Engineer: The target is a DUF5085 family protein from Bacillales: MVIEYETIMHKNVVWHTYEIHYSQFEMALEDFNEKLVKANLTIAGPLFYALYNIPFDERMLIDIFIPVEQSYVPKESDLFFQSYFYMDQMLMTRVRSNFETETEHAYDELFQFAVNHGYKINSPIFHILRGDDEGQWVEIKVKVFVDDSEELGL

The starting nanobody is: QVQLQESGGGLVQAGGSLRLSCAASGRTFFILAMGWYRQAPGKERELVATIKYFGETNYADSVRGRFTIARDNAKNTVYLQMNSLNPEDTAVYYCNARVLLLDTGRLETYWGQGTQVTVSS

Structure prediction before any mutation:
């Protein structure tokens, strides 16, 4: 089920870029965690990642993000810092099982919804890791805009 | 605190099958990877099977083709289907999980208490 008008909004977000094969995803998360520990950062929100490409060759270009309480990062941290992360006008769907197959199904659902509503996708694909003691899921979000400028006229 | 609880162990005759389950519970977490290890009396704990976030599996050579690992993320549970069991499979089987703690952002490894599997000849 696709939900409209979703937002990602956080203060003090740190991030790092990875170009990896799917099988290296856990190693990228380990590396990111090590950078956070070395920088002595305190998290203030969920871990999320942005996928910039459709990985037909099984390679992913991603940024991994987490909001932190600190308003800066140490110079030596090997982390990028953004004081404000804000993205609105997003479509969202959830994946709860079989992440390897249902994630691609979710992308198709979002893309088809965008086509059916005359939207263009204008962001990478965001993945927010969620969980509780009952189970875990991923929120998948993309930003959209209306591609109907000629019909609006002048 | 994340807790892992194994079940499904027991006594089975050679050639038989058994299915182990491992359920995770506790504080708010996200499981990145899960696995099964075993330890026979007098031996070191050894890897049996792992399953990663995107579903990639890895098996010890001694169990390849006989054992299948699978996970159900909606229930925070991993399974090990063990077919064509032989007496050399007798061991205590432990599950583990590599977990992202959602309240701290830390990556941690947790182990279950183990479940006994005994294969009689």
């Amino acid at each position: 089920m696709v939900i409209e008008y979703e937002t990602i909004m956080h203060k003090n977000v740190v991030w790092h870029t990875y170009e990896i094969h799917y099988s290296q995803f856990e190693m990228a998360l380990e590396d990111f965690n090590e950078k956070l520990v070395k920088a002595n950062l305190t998290i203030a929100g969920p871990l999320f990642y942005a996928l910039y490409n459709i990985p037909f060759d099984e390679r992913m270009l991603i940024d991994i993000f987490i909001p932190v309480e600190q308003s800066y990062v140490p110079k030596e941290s090997d982390l990028f810092f953004q004081s404000y992360f804000y993205m609105d006008q997003m479509l969202m769907t959830r994946v709860r099982s079989n992440f390897e197959t249902e994630t691609e199904h979710a992308y198709d659902e979002l893309f088809q919804f965008a086509v059916n509503h005359g939207y263009k996708i204008n962001s990478p694909i965001f993945h927010i890791l969620r969980g509780d003691d009952e189970g875990q899921w991923v929120e998948i979000k993309v930003k959209v805009f209306v591609d109907d400028s000629e019909e609006l006229g002048l | 605190q994340v807790q892992l609880q194994e079940s499904g162990g027991g006594l089975v005759q050679a050639g038989g099958s058994l299915r182990l389950s491992c359920a995770a519970s506790g504080r708010t977490f996200f499981i990145l990877a899960m696995g099964w290890y075993r330890q026979a009396p007098g031996k070191e704990r050894e890897l049996v099977a792992t399953i990663k976030y995107f579903g990639e599996t890895n098996y010890a050579d001694s169990v390849r083709g006989r054992f299948t690992i699978a996970r159900d993320n909606a229930k925070n549970t991993v399974y090990l289907q063990m077919n064509s069991l032989n007496p050399e499979d007798t061991a205590v089987y432990y599950c583990n999980a590599r977990v992202l703690l959602l309240d701290t952002g830390r990556l941690e490894t947790y182990w279950g208490q183990g479940t006994q599997v005994t294969v009689s000849s």

Where does it sit?

Analyst: All structures and binding effects here are model predictions, not experimental findings. Numbering is sequential along each chain, not by an antibody scheme. The nanobody's Phe30, Tyr53 and Phe54 cover a largely hydrophobic target surface including Phe25, Met60, Phe99 and Leu129. Its CDR3 reaches target Leu47 and Arg130, and its framework meets target Gln136.

Engineer: What does Ile31→Val/Phe54→Leu/Leu102→Ser do, with one edit in each CDR?

Analyst: The modelled interface deteriorates sharply, leaving no reliable pose. Originally, Ile31's backbone hydrogen-bonds to target Gln136, Phe54 lies against target Tyr22, Phe25 and Met60, and Leu102 against target Arg130 and Gly131. All three side chains shrink, but their effects cannot be separated.

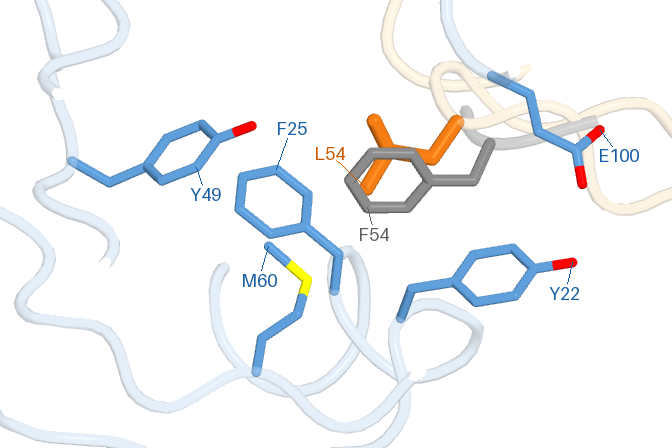
Phe54→Leu near target Tyr22, Phe25 and Met60, with the old side chain gray, the new one orange and target residues blue. The close-ups each come from a single predicted structure, whose polar contacts are dashed; only those that persist from model to model count as bonds in the text.

Engineer: And Thr28→Ser/Tyr53→Arg?

Analyst: Again the modelled interface deteriorates greatly, and placement becomes uncertain. Thr28 only grazes target Gly131, whereas Tyr53 nestles against target Phe25 and Phe99. A charge among those rings is the likelier problem.

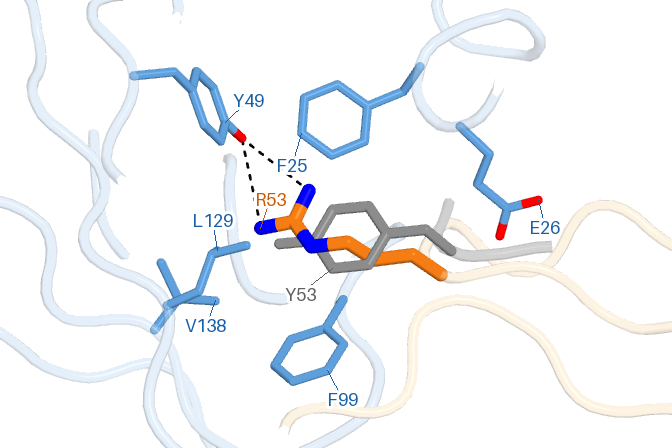
Tyr53→Arg near target Phe25, Glu26 and Phe99.

Engineer: What about Ile31→Leu/Tyr53→Asp/Leu102→Trp?

Analyst: A large deterioration follows, with no dependable model of the interface. Aspartate may be costly to bury in Tyr53's aromatic surroundings, and tryptophan may crowd Leu102's site, but neither is tested alone.

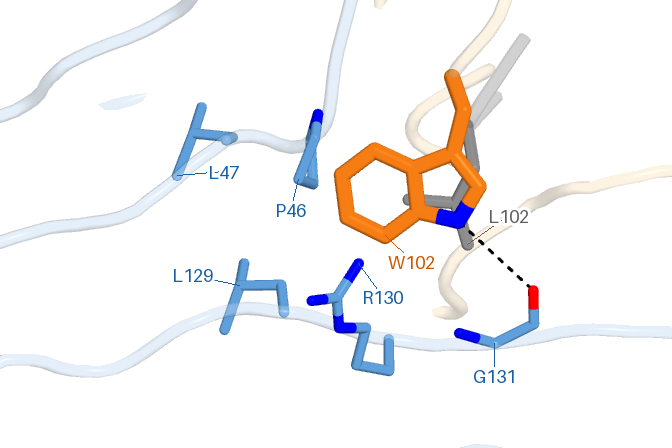
Leu102→Trp near target Leu129, Arg130 and Gly131.

Engineer: Within CDR3, Leu102→Pro/Arg106→Lys?

Analyst: The modelled interface plainly deteriorates, and the pose is unresolved. Arg106 only brushes target Asn33 and Val37, and lysine keeps its charge. Proline is more suspect, since it replaces a packing leucine and restricts the backbone.

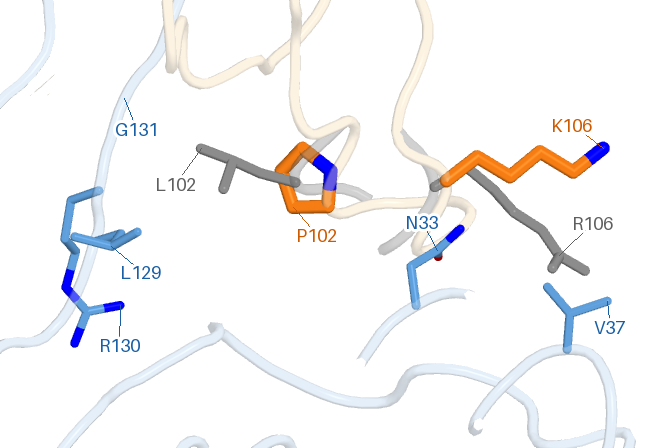
Leu102→Pro/Arg106→Lys near target Asn33, Val37, Arg130 and Gly131.

Engineer: How does Glu56→Gly/Thr104→Glu fare?

Analyst: The modelled interface is essentially unchanged, so the starting design remains the current lead. CDR2 position 56 loses its contact with target Ser23, while CDR3 position 104 still skims target Ile43. Around target Glu26, a new salt bridge from the nanobody's Arg98 may offset lost contacts from its Lys52 and Tyr53.

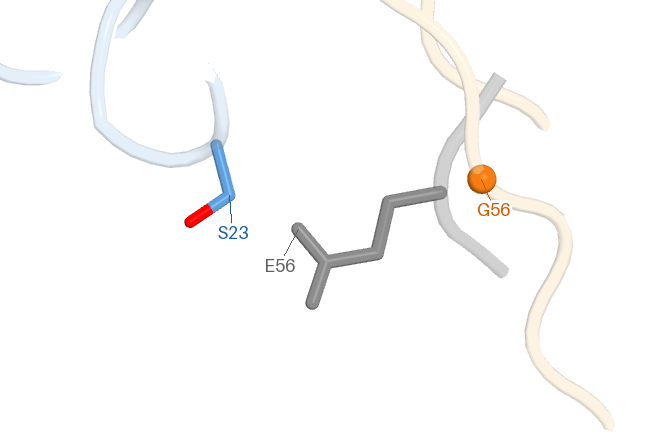
Glu56→Gly beside target Ser23.

Engineer: And Gly26→Trp/Phe30→Met/Leu102→Phe?

Analyst: These make the modelled interface deteriorate severely, with no trustworthy pose. In CDR1, Gly26 lies at the margin by target Asp133, while Phe30 rests on target Phe99, Leu129, Gln136 and Val138. Flexible methionine may fill that space poorly, although either added ring could also interfere.

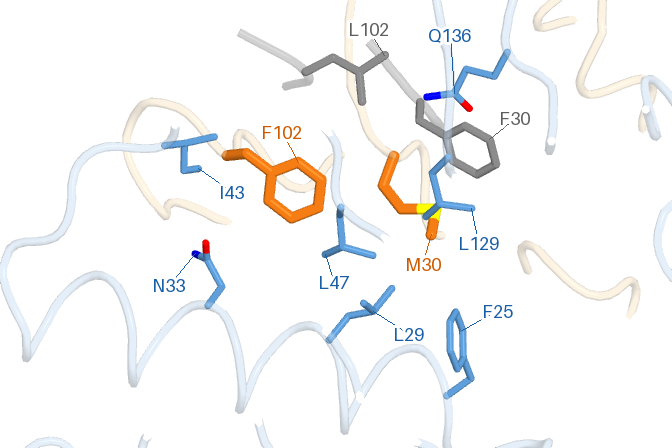
Phe30→Met/Leu102→Phe near target Phe25, Leu47, Leu129 and Gln136.

Engineer: What happens with Tyr53→Phe/Phe54→Lys/Thr104→Arg?

Analyst: The modelled interface clearly deteriorates. Phe53 still meets target Phe25 and Phe99, but Lys54 gives up the old ring's packing against target Tyr22, Phe25 and Met60. Arg104 stays peripheral. Losing hydrophobic cover at 54 is a plausible cause.

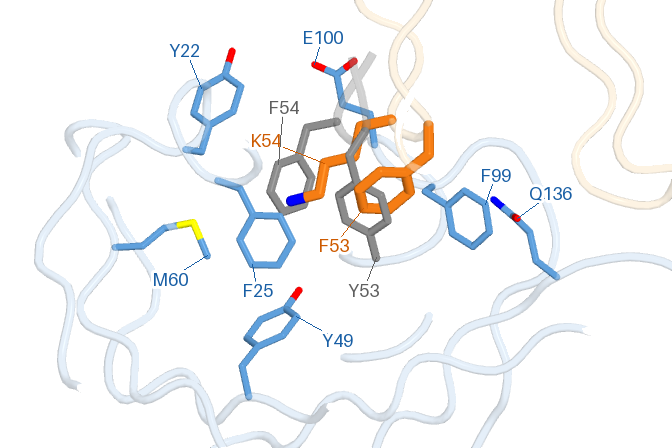
Tyr53→Phe/Phe54→Lys near target Tyr22, Phe25, Met60 and Phe99.

Engineer: Leu100→Thr/Leu102→Ala?

Analyst: The deterioration is large, and the modelled interface has no settled arrangement. These CDR3 leucines rest on target Leu47 and on target Arg130 and Gly131, respectively. Shortening both probably removes too much nonpolar surface.

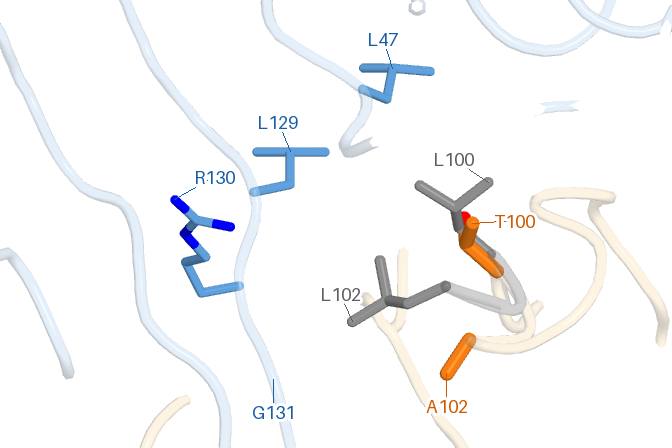
Leu100→Thr/Leu102→Ala laid onto the earlier design's pose, near target Leu47, Arg130 and Gly131.

Engineer: What about Thr28→Ser/Gly105→Leu/Arg106→Glu?

Analyst: The modelled interface improves, and this variant becomes the current lead. Where Gly105 hardly reaches the target, leucine packs against its Phe32, Asn33, Leu47 and Ile66. Ser28 and Glu106 remain marginal. Filling that mostly hydrophobic patch is the likely gain, although the edits arrive together.

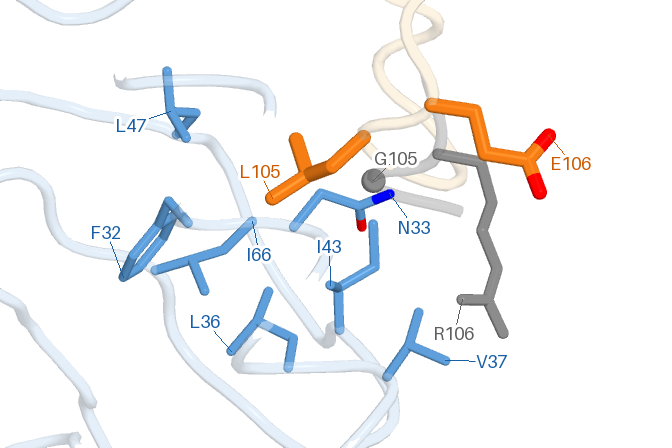
Gly105→Leu/Arg106→Glu near target Phe32, Asn33, Leu47 and Ile66.

Engineer: From there, Phe29→Leu/Leu105→Tyr?

Analyst: The modelled interface deteriorates markedly. Tyr105 keeps target Leu47 and Ile66 but trades Phe32 and Asn33 for Ile43 and Pro46. In CDR1, Leu29 loses Phe29's light contact with target Gly131 and Asp132. The nanobody's Asn73 and Ala74 also lose backbone hydrogen bonds, suggesting that the variant sits differently.

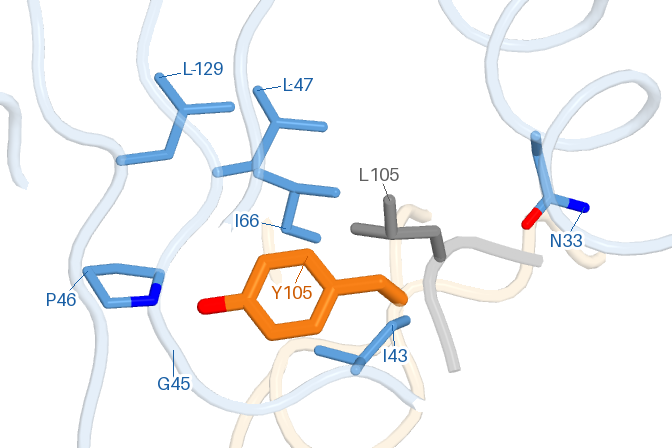
Leu105→Tyr near target Ile43, Pro46, Leu47 and Ile66.

Engineer: And Phe54→Leu/Thr104→Gln?

Analyst: Against the current lead, the modelled interface deteriorates. Leu54 retains target Tyr22, Phe25 and Met60, and Gln104 stays at the edge. Elsewhere, the nanobody's Leu105 loses target Phe32 and its Ala74 loses a backbone bond to target Arg96. The edited residues' own contacts explain little.

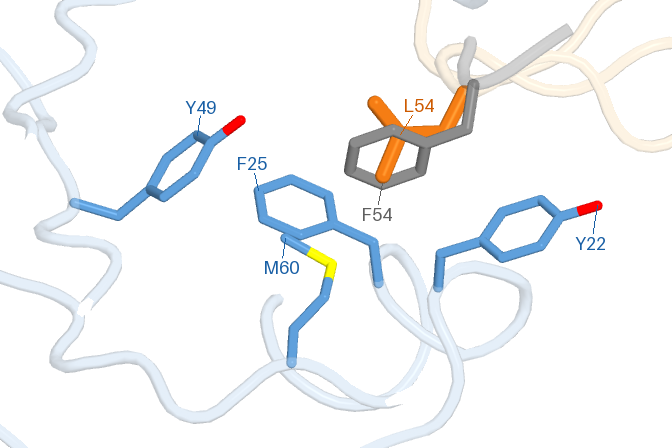
Phe54→Leu near target Tyr22, Phe25, Tyr49 and Met60.

Engineer: Ala33→Leu/Leu105→Pro/Leu107→Pro?

Analyst: The modelled interface deteriorates drastically, and no convincing pose emerges. Leu105 fills its hydrophobic patch and Leu107 lies along target Glu26, Leu29 and Glu30, so two prolines could both remove packing and distort CDR3. Enlarging CDR1's Ala33 beside target Glu26 may add crowding.

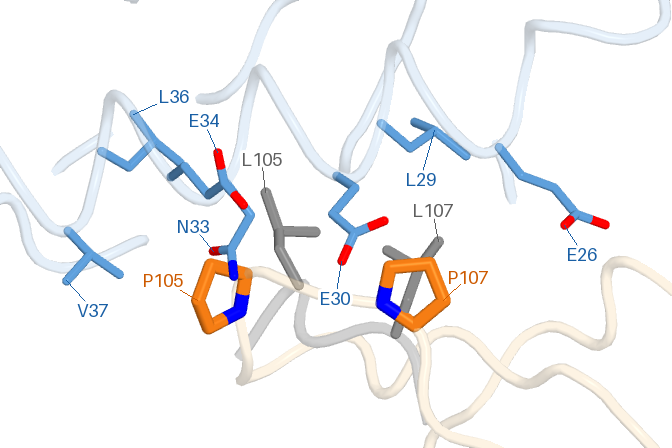
Leu105→Pro/Leu107→Pro laid onto the earlier design's pose, near target Glu26, Leu29, Glu30 and Asn33.

Engineer: Within CDR2, Tyr53→Ile/Phe54→Tyr?

Analyst: There is a clear deterioration in the modelled interface. Ile53 keeps target Phe99 but loses Phe25 and Val138. Tyr54 hydrogen-bonds to target Tyr49 but leaves Phe25 and Met60. Both positions thus release target Phe25, and the new bond apparently cannot compensate.

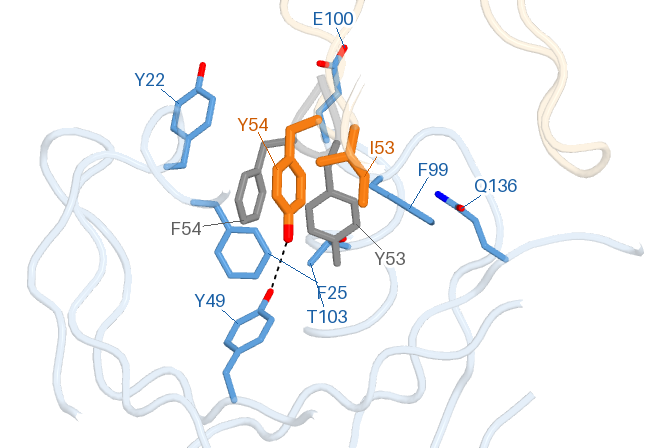
Tyr53→Ile/Phe54→Tyr near target Tyr22, Phe25, Tyr49 and Phe99.

Engineer: How about Tyr53→Phe/Asp103→Glu/Leu107→Tyr?

Analyst: The modelled interface deteriorates steeply, with the nanobody's position left uncertain. Asp103 scarcely meets target Ile43, and phenylalanine at 53 keeps its aromatic packing in an earlier variant. That casts suspicion on bulky Tyr107 against the target helix, without clearing the other edits.

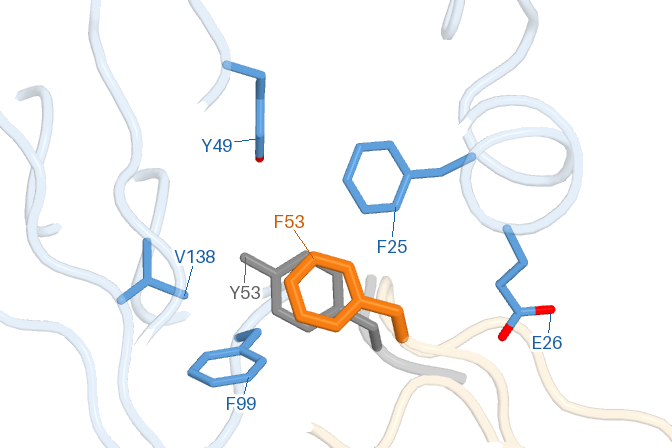
Tyr53→Phe near target Phe25, Tyr49, Phe99 and Val138.

Engineer: And Phe54→Leu/Glu108→Gly?

Analyst: With this pair the modelled interface improves, giving a new current lead. Leu54 holds target Phe25 and Met60 while releasing Tyr22. The nanobody's Tyr53 gains target Leu129 and a hydrogen bond to target Tyr49, and its Phe29 settles against target Asp132. CDR3 position 108 has no lasting contact before or after. Since Phe54→Leu also appears in poorer variants, Gly108 may help indirectly, but that is unproven.

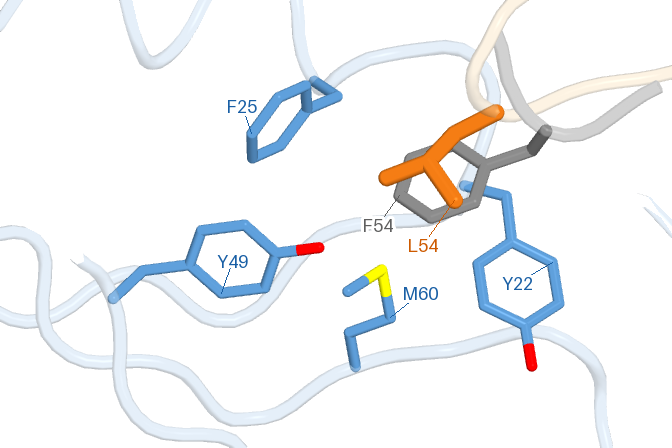
Phe54→Leu beside target Tyr22, Phe25, Tyr49 and Met60.

Engineer: What does Phe29→Trp/Leu102→Lys do?

Analyst: It makes the modelled interface deteriorate. Trp29 keeps target Asp133 but loses Asp132. Lys102 exchanges packing against target Arg130 and Gly131 for a hydrogen bond to that glycine's backbone. A positive charge may also be unwelcome beside the arginine.

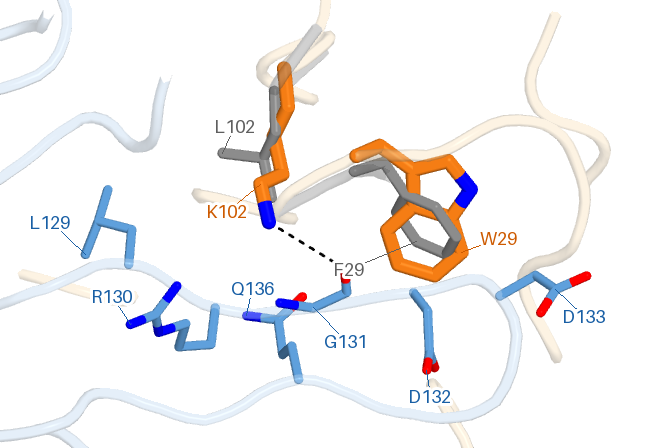
Phe29→Trp/Leu102→Lys near target Arg130, Gly131, Asp132 and Asp133.

Engineer: Within CDR1, Gly26→Trp/Ile31→Phe?

Analyst: The modelled interface deteriorates heavily. Trp26 only grazes target Asp133, while Phe31 keeps the backbone bond to target Gln136 and adds packing there. The nanobody's Phe29 loses target Asp132. That seems too little to explain the drop, though the bulk might strain the loop.

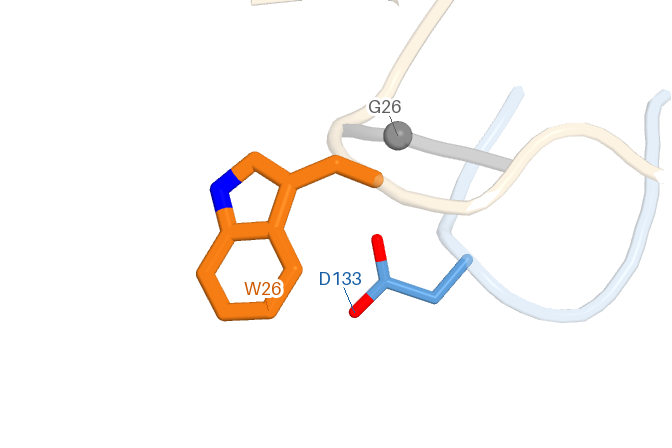
Gly26→Trp beside target Asp133.

Engineer: And Gly26→Ser/Asn58→Glu?

Analyst: Here the modelled interface improves, and the variant becomes the current lead. Like glycine, Ser26 merely skims target Asp132 and Asp133, and CDR2 position 58 has no persistent contact either way. Elsewhere, the nanobody's Phe29 gains a backbone bond to target Gln136, Ile31 packs against that glutamine, and Phe30 trades it for target Phe99. CDR1 may sit better, but neither edit can be singled out.

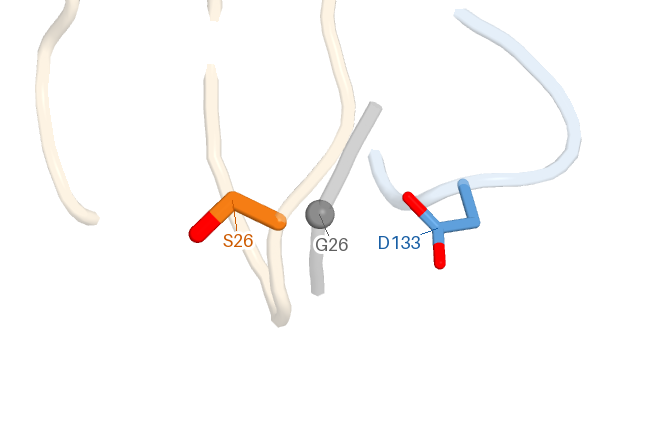
Gly26→Ser beside target Asp133.

Engineer: Which design is best overall?

Analyst: That one, carrying Gly26→Ser/Thr28→Ser/Phe54→Leu/Asn58→Glu/Gly105→Leu/Arg106→Glu/Glu108→Gly. Its modelled interface is confidently predicted and greatly improved over the start.

Its sequence is: QVQLQESGGGLVQAGGSLRLSCAASSRSFFILAMGWYRQAPGKERELVATIKYLGETEYADSVRGRFTIARDNAKNTVYLQMNSLNPEDTAVYYCNARVLLLDTLELGTYWGQGTQVTVSS

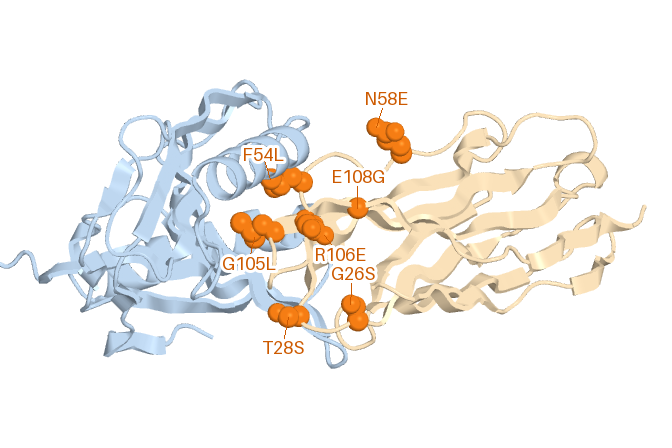
The final complex, with the target pale blue, the nanobody pale orange and side chains that differ from the start as orange spheres.

Engineer: So what does this target want from a binder?

Analyst: The predictions favor hydrophobic cover in two regions. In one, the nanobody's Phe30, Tyr53 and Leu54 cover target Phe25, Met60, Phe99, Leu129 and Val138, with the tyrosine's hydroxyl available to target Tyr49. In the other, its Leu105 fills the patch around target Phe32, Leu47 and Ile66, flanked by its own Leu102 and Leu107. Polar support comes from CDR1 and framework hydrogen bonds to target Gln136, and from the nanobody's Arg98 pairing with target Glu26 and Glu30.

The predictions also favor keeping Phe29 and a small residue at nanobody position 26. They disfavor variants with charges at 53 or 54, prolines in CDR3, rings at 105 or 107, or any tested replacement of Leu102. Because every variant combines edits, these preferences remain inferences.